# Fitting a minibinder to a strand and its neighboring helix

A tyrosine marks this site on the target, a bacterial cytoplasmic protein. It sits on a strand rich in acidic and hydrophobic residues, beside a largely polar helix. The binder is a helical protein of 71 residues.

Target sequence: MWIGCLEIELYLPGINSLKEKRVILKSIKSKLRAKYNVGVAEIGDNDKWQRAVLGIVGISNDRREINSQLDQILNWLDKEREFDILDYEVKFY

Starting binder: MTEEERARVERLRERIRKAGERLPDEPDIQEEVRDAEEKLTLLEQAGQARAAIKLALKVLRNVERRARERQ

Backbone model:
């Protein structure tokens, strides 16, 4: 059994409030859960309305499947126009 | 560029270099790493922090994914 974890730091340049941040992050989380078999949570930067950290986790018997899935998620997020990726980290357990 | 932005780019450069060292016999990867270093230097000199971070992350994603696949 393999657990793949992806931690992503986001910059949201176009928002002016924590309310706007929550709307965007809720949409991202909903889309990720709809497209991929992953758990998603906000795990940092709660006091910085233009910053967020998302944690994403998947499980499979096939490490290459999780690696490909997390790469697809990164590719999808990189194409979104409402935020920029500042950093990411991938770990397997 | 802010000090934070410079530090972030430098950390990403180091991660790219380290990941590339895991793939010494892959000339396409070695060329991509060299090309990224040159472009990152130019972008930093021009004060283009967001472009530098985007380029560094794009290169890092490809190189690290390839390195993970070898395991």
């Amino acid at each position: 059994m393999w657990i793949g974890c992806l931690e992503i730091e986001l910059y949201l340049p176009g928002i002016n409030s924590l309310k706007e941040k929550r709307v965007i992050l809720k949409s991202i989380k909903s889309k990720l859960r709809a497209k991929y078999n992953v758990g998603v949570a906000e795990i940092g930067d709660n006091d910085k309305w233009q910053r967020a950290v998302l944690g994403i986790v998947g499980i499979s018997n096939d490490r290459r499947e999780i690696n490909s899935q997390l790469d697809q998620i990164l590719n999808w997020l990189d194409k979104e126009r409402e935020f920029d990726i500042l950093d990411y980290e991938v770990k397997f357990y | 560029m802010t000090e934070e932005e410079r530090a972030r780019v430098e950390r990403l450069r180091e991660r790219i270099r380290k990941a590339g060292e895991r793939l010494p016999d892959e000339p396409d990867i070695q060329e991509e790493v060299r090309d990224a270093e040159e472009k990152l230097t130019l972008l930093e000199q021009a004060g283009q922090a967001r472009a530098a971070i985007k380029l560094a992350l794009k290169v890092l994603r490809n190189v690290e994914r390839r390195a993970r696949e070898r395991q």

All structures and outcomes here are computed rather than measured, so the effects on binding may be mistaken.

Initially, the binder's first helix forms salt bridges from Glu4, Arg8 and Arg15 to the target's Arg51, Glu9 and Asp87, respectively. Its third helix lies across the strand carrying that tyrosine, Tyr88, and reaches the target helix. Each candidate modifies the best design so far and is compared with it. Substitutions are always in the binder.

## Candidate 1: Asp4 and Lys64

Aspartate in place of Glu4, with lysine in place of Glu64, is predicted to hurt binding. Glu4 pairs with the target's Arg51, and Glu64 hydrogen-bonds to its Tyr88. One substitution shortens an acid and the other reverses a charge, but the candidate has no reliable modelled position, so their effects cannot be traced. The starting design stays.

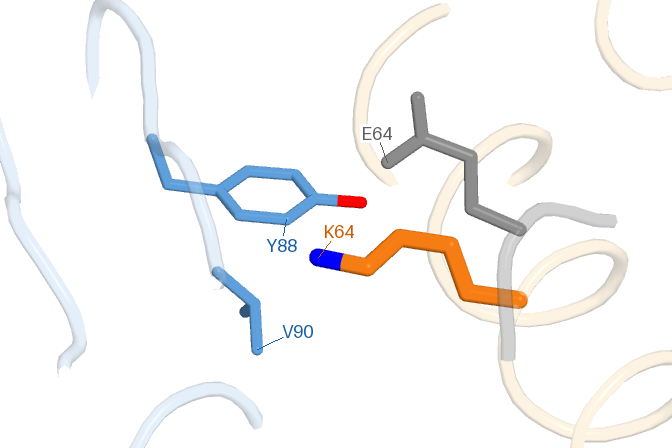
Lysine in place of Glu64, overlaid on the earlier pose near target Tyr88 and Val90, with the old side chain gray, the new one orange and target residues blue. In every panel, a dashed line is a polar contact in that particular model; the text follows the consensus of the predictions, so the two can differ.

## Candidate 2: Asp64

Aspartate in place of Glu64, on the third helix, strengthens computed binding. The hydrogen bond to the target's Tyr88 survives, and binder Arg68 gains a salt bridge to target Asp71. A shorter acid may make the same bond with less flexibility to give up. This becomes the best design so far.

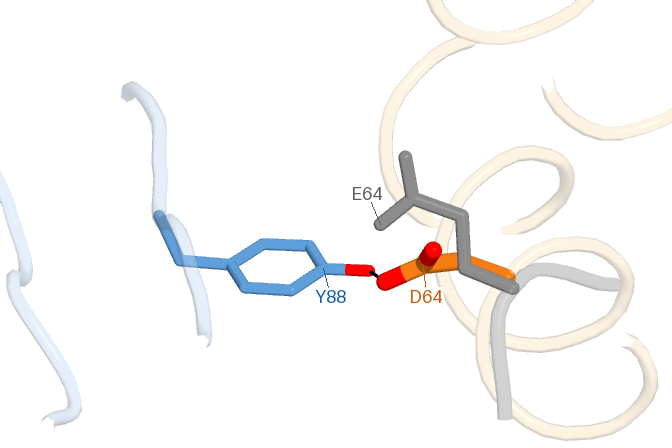
Aspartate in place of Glu64, beside target Tyr88.

## Candidate 3: Thr57

With threonine in place of Leu57, the binder shows about the same predicted affinity. Leucine rests against the target's Ile85, Leu86 and Tyr88, whereas the smaller threonine only grazes this strand. Binder Ile53 now meets target Leu86, perhaps compensating. Binder Lys54 switches from target Asp84 to Asp78, and Arg68 loses its new salt bridge. Leucine is retained.

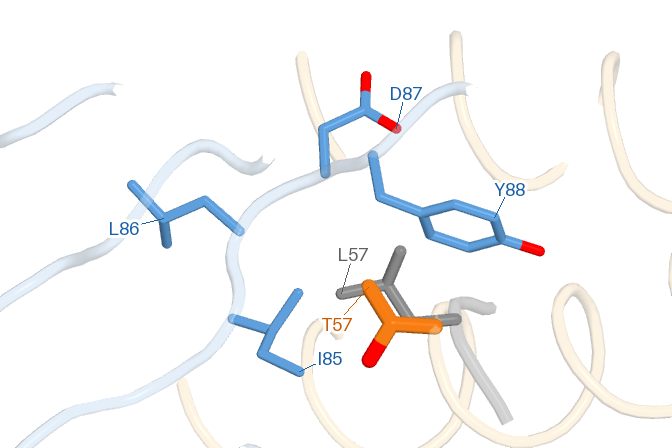
Threonine in place of Leu57, over target residues Ile85 through Tyr88.

## Candidate 4: His8 and Asn71

Histidine in place of Arg8, with asparagine in place of Gln71, may make the binder less potent, by prediction. Arg8 pairs with the target's Glu9, though it also lies near the like-charged Arg51. Histidine keeps the packing on target Leu86 and hydrogen-bonds to its backbone, but loses the salt bridge. That loss is the likelier cause, since either terminal residue merely brushes target Arg63. Neither substitution is kept.

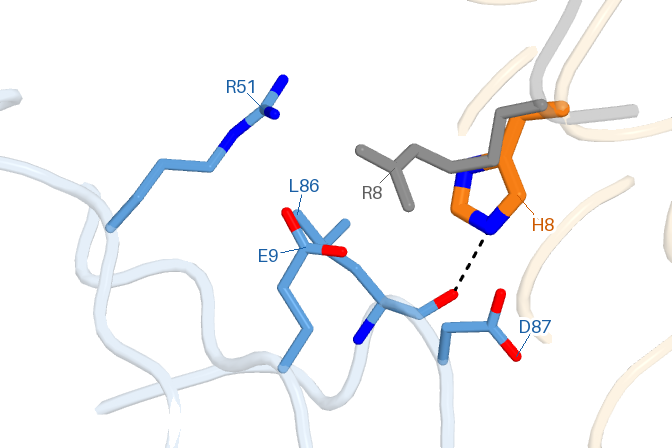
Histidine in place of Arg8, near target Glu9, Arg51 and Leu86.

## Candidate 5: Glu15

With glutamate in place of Arg15, the modelled binder plausibly binds far worse. On the first helix, Arg15 forms a salt bridge with the target's Asp87 and a hydrogen bond to the Tyr88 backbone. Glutamate offers neither a positive charge nor a side-chain donor, and probably repels this acidic strand. No dependable arrangement of the complex emerges, and arginine stays.

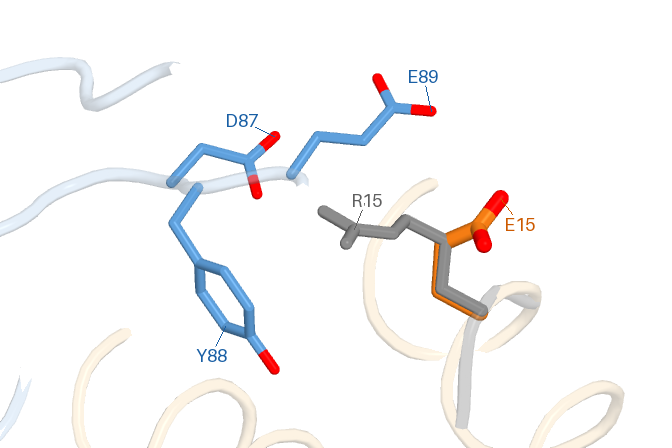
Glutamate in place of Arg15, overlaid on the earlier pose near target Asp87, Tyr88 and Glu89.

## Candidate 6: Pro50 and Arg71

The computed outcome of proline in place of Arg50, with arginine in place of Gln71, is negative for binding. The new terminal arginine lies against the target's Arg63, bringing like charges together. Target Asp84 loses its salt bridges to both binder Arg50 and Lys54, and proline, which can also strain a helix, makes no lasting contact. Either substitution could contribute, and both are dropped.

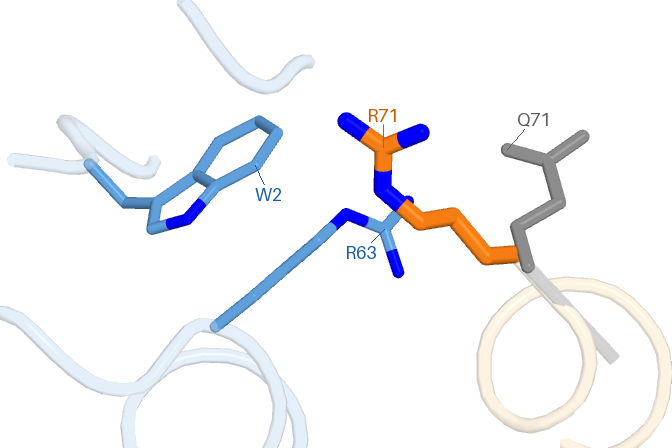
Arginine in place of Gln71, near target Trp2 and Arg63.

## Candidate 7: Gln4 and Gln8

Glutamine in place of both Glu4 and Arg8 is expected to hurt binding. The salt bridges to the target's Arg51 and Glu9 disappear. Gln4 finds no stable partner, while Gln8 hydrogen-bonds to the backbone of target Leu86. As with histidine at position 8, that bond seems a poor exchange for charge pairing. The charged residues remain.

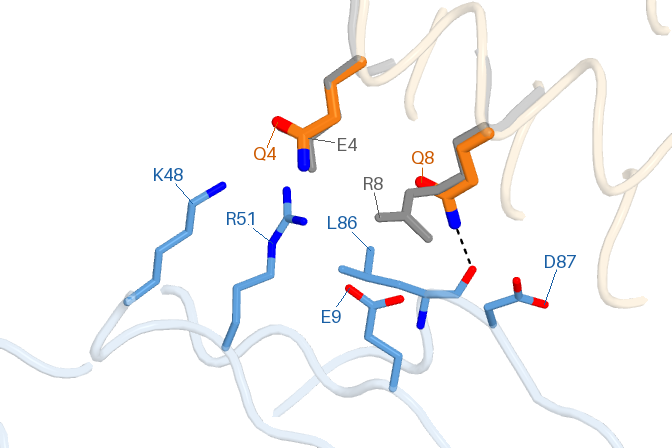
Glutamine in place of Glu4 and Arg8, near target Glu9, Arg51 and Leu86.

## Candidate 8: His50 and His61

Histidine in place of both Arg50 and Arg61 weakens predicted binding. His50 hardly reaches the target's Asp84, the arginine's former partner. Arg61 lies against target Leu74, Asn75, Asp78 and Tyr88, hydrogen-bonding to Asn75 and pairing with Asp78. His61 still packs on Leu74 and Asn75 and hydrogen-bonds to target Asp71, but leaves Asp78 and Tyr88. A new salt bridge from binder Arg11 to target Asp87 apparently cannot offset these losses, and the candidate is set aside.

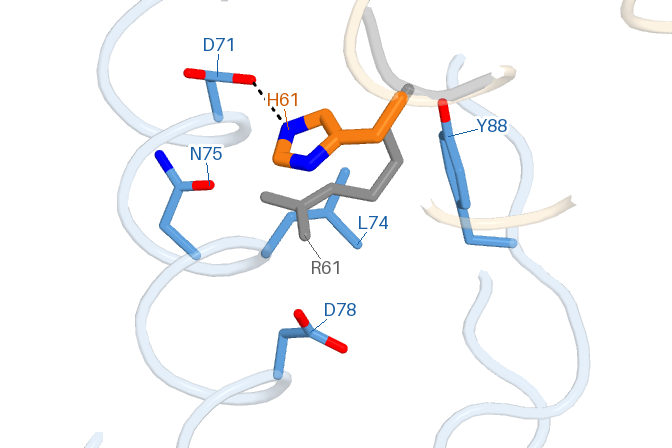
Histidine in place of Arg61, among target Asp71, Leu74, Asn75, Asp78 and Tyr88.

## Candidate 9: Asp4 and Gln15

With aspartate in place of Glu4 and glutamine in place of Arg15, the binder shows a large loss in predicted affinity. Its placement on the target becomes uncertain. Glutamine can donate hydrogen bonds but cannot replace the salt bridge to target Asp87, and the shorter acid may struggle to reach target Arg51. Neither is carried forward.

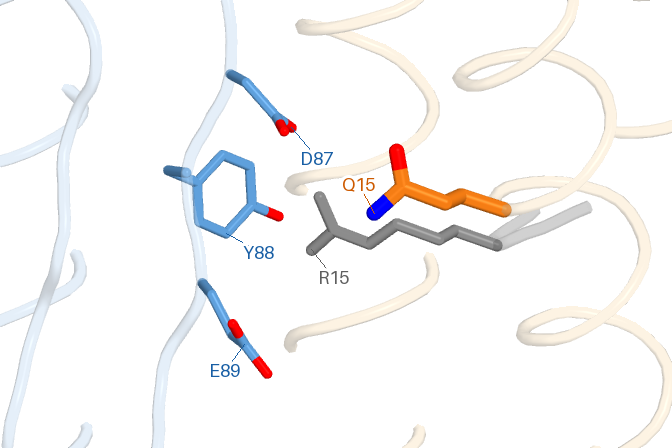
Glutamine in place of Arg15, with target Asp87, Tyr88 and Glu89.

## Candidate 10: Ile12 and His68

Isoleucine in place of Leu12, with histidine in place of Arg68, leaves the modelled binder about equally potent. Either residue at position 12 just skims the target's Leu86 and Asp87. Histidine gives up the arginine's contacts with target Asn67, Asp71 and Val90, but keeps the backbone hydrogen bond with Arg63, bonds further to that residue and packs on Phe92. These exchanges may roughly cancel. The best design so far is unchanged.

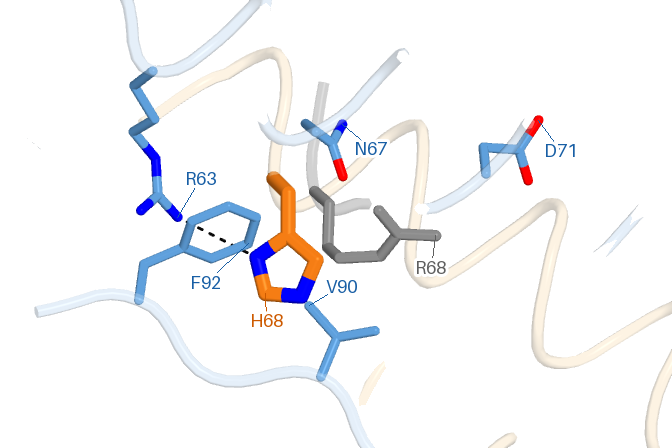
Histidine in place of Arg68, among target Arg63, Asn67, Asp71, Val90 and Phe92.

## Candidate 11: Leu15 and Arg57

With leucine in place of Arg15 and arginine in place of Leu57, predicted binding is much worse. The candidate cannot be placed with any certainty. Leucine cannot pair with the target's Asp87, and the new arginine brings charge to the hydrophobic contact with target Ile85, Leu86 and Tyr88. Losing Arg15 might suffice, so position 57 cannot be judged separately. Both are discarded.

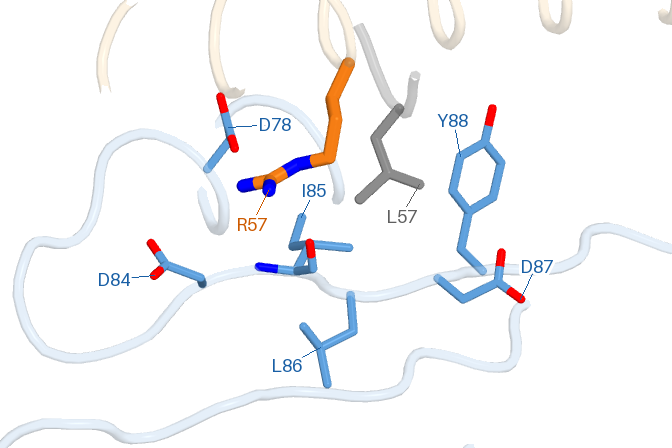
Arginine in place of Leu57, with target Asp78 and residues Asp84 through Tyr88.

## Candidate 12: Phe61 and Tyr65

The computed outcome of phenylalanine in place of Arg61, with tyrosine in place of Arg65, is positive for binding. Phe61 gives up the polar bonds to the target's Asn75 and Asp78 but still packs against Leu74, Asp78 and Tyr88. Tyr65 covers target Asn67 as well as Asp71, which Arg65 already touches. Elsewhere, binder Arg11 gains a salt bridge to target Asp87, while Arg68 loses its bridge to Asp71.

Large, rigid rings may cover this surface better than flexible arginines, although neither is tested alone. Both enter the best design so far.

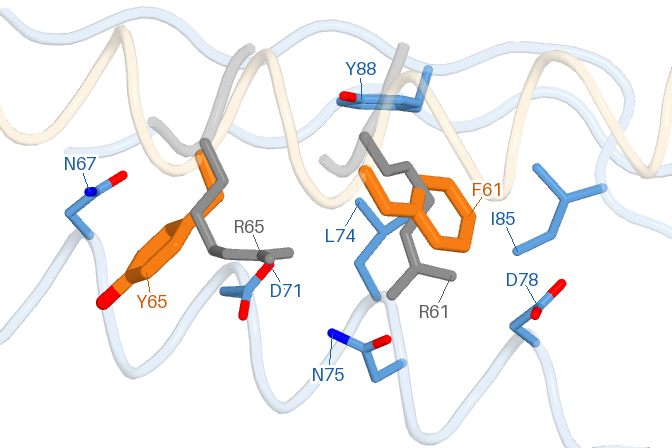
Phenylalanine in place of Arg61 and tyrosine in place of Arg65, against target Asn67, Asp71, Leu74, Asp78 and Tyr88.

## Candidate 13: Trp68 and Tyr71

Tryptophan in place of Arg68, with tyrosine in place of Gln71, is predicted to hurt binding badly. Trp68 leaves the target's Asn67 and Val90 to lie against Trp2, Arg63, Phe92 and Tyr93, while Tyr71 scarcely meets Arg63. The binder shifts: despite some new contacts, its Arg8 and Arg11 lose salt bridges and its Leu57 leaves target Ile85. Accommodating bulk at one end may disturb the rest of the interface. The pair is not adopted.

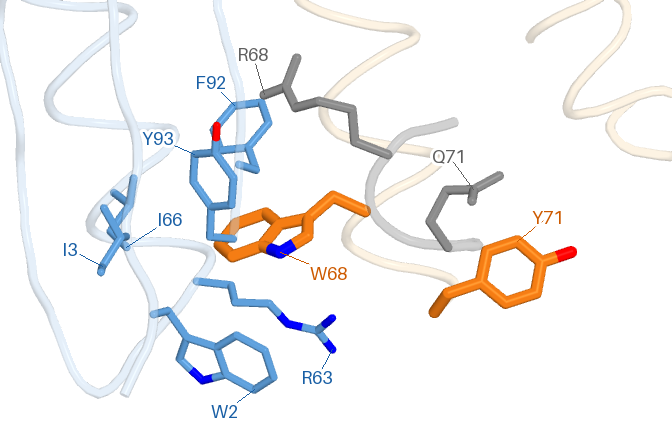
Tryptophan in place of Arg68 and tyrosine in place of Gln71, near target Trp2, Arg63, Phe92 and Tyr93, with the old binder overlaid on the new pose.

## Candidate 14: His12 and Leu65

Histidine in place of Leu12, with leucine in place of Tyr65, weakens modelled binding. His12 engages the target more than leucine does, hydrogen-bonding to the Leu86 backbone and packing on Asp87. Leu65 keeps target Asp71 but loses Asn67. Reduced coverage of the target helix or crowding at the strand could be responsible, and neither substitution is retained.

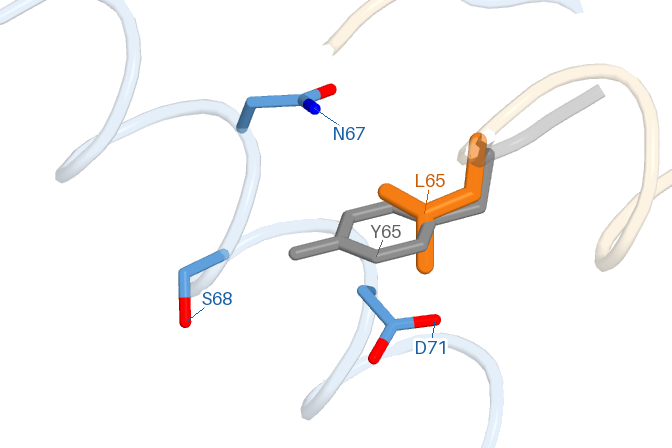
Leucine in place of Tyr65, beside target Asn67, Ser68 and Asp71.

## Candidate 15: Ala12 and Asp48

With alanine in place of Leu12 and aspartate in place of Gln48, the binder shows a gain in predicted affinity. Alanine gives up a faint contact with the target's Leu86 and Asp87, and position 48, in a loop, has no persistent target contact before or after. Binder Leu57 now also packs on Asp87. A smaller residue 12 might let the helices settle against the strand, but the contacts do not really explain the gain. This becomes the best design so far.

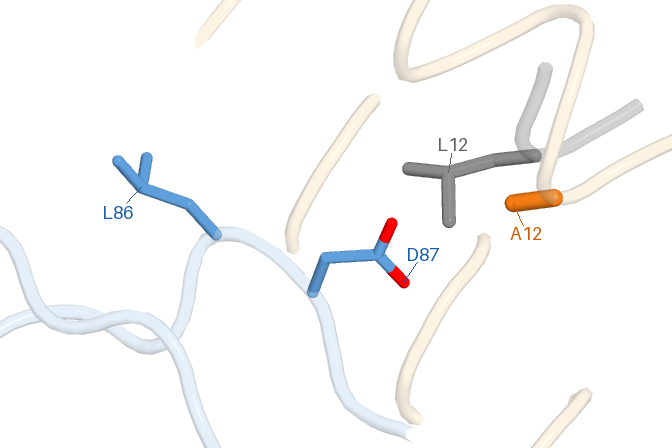
Alanine in place of Leu12, near target Leu86 and Asp87.

## Candidate 16: Phe57 and Ala69

Phenylalanine in place of Leu57, with alanine in place of Glu69, is expected to make the binder far less potent. The ring keeps the target's Leu86, Asp87 and Tyr88 but loses Ile85, and alanine removes a hydrogen bond to target Asn67. Salt bridges from binder Arg11 to target Glu89 and from binder Lys58 to target Asp78 also vanish. Since threonine is tolerated at position 57, excess bulk is a plausible cause, though Ala69 may share responsibility. Both are rejected.

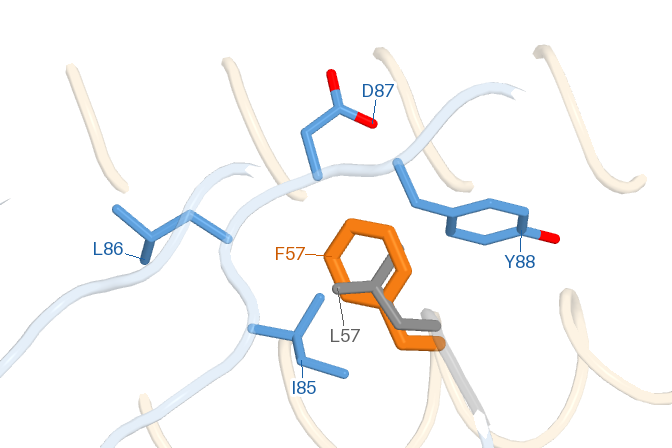
Phenylalanine in place of Leu57, over target residues Ile85 through Tyr88.

## The resulting design

The best design overall is candidate 15, which carries Ala12, Asp48, Phe61, Asp64 and Tyr65. It is predicted to bind far better than the start, with a confidently modelled interface.

Final binder: MTEEERARVERARERIRKAGERLPDEPDIQEEVRDAEEKLTLLEQAGDARAAIKLALKVLFNVDYRARERQ

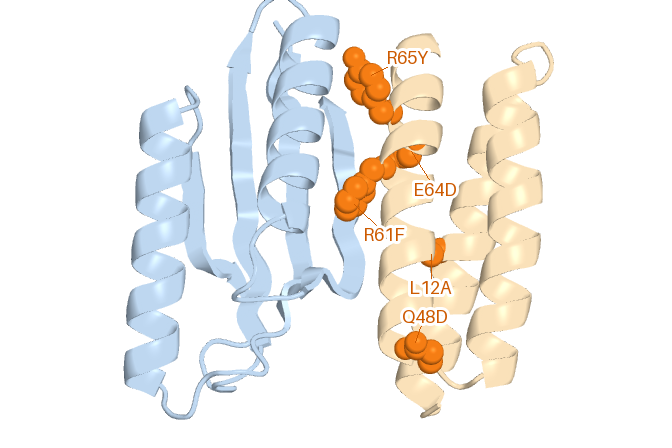
The whole final complex, with the target pale blue, the binder pale orange and side chains that differ from the start shown as orange spheres.

## What this target wants from a binder

The predictions favor complementary charges along the first helix. Arg15 has the strongest case, bonding to target Asp87 and Tyr88: every candidate replacing it fares far worse. Glu4, Arg8 and Arg11 pair with target Arg51, Glu9 and Asp87/Glu89, respectively. On the third helix, Arg50 pairs with target Asp84, and Lys54 and Lys58 with Asp78.

Around the target's Tyr88, the models favor packing from binder Leu57, Leu60 and Phe61, with a short acid at position 64 supplying a hydrogen bond. Tyr65 and Glu69 engage the target helix at Asn67, and a small residue suits position 12. Apart from Asp64, the preferred substitutions come from pairs, so their individual contributions remain uncertain.

The predictions argue against removing the charges at positions 4, 8, 15 and 50 and, more tentatively, against large rings at 57 or at 68 and 71 together. Extra local contacts appear to be worth little when they come at the expense of salt bridges elsewhere.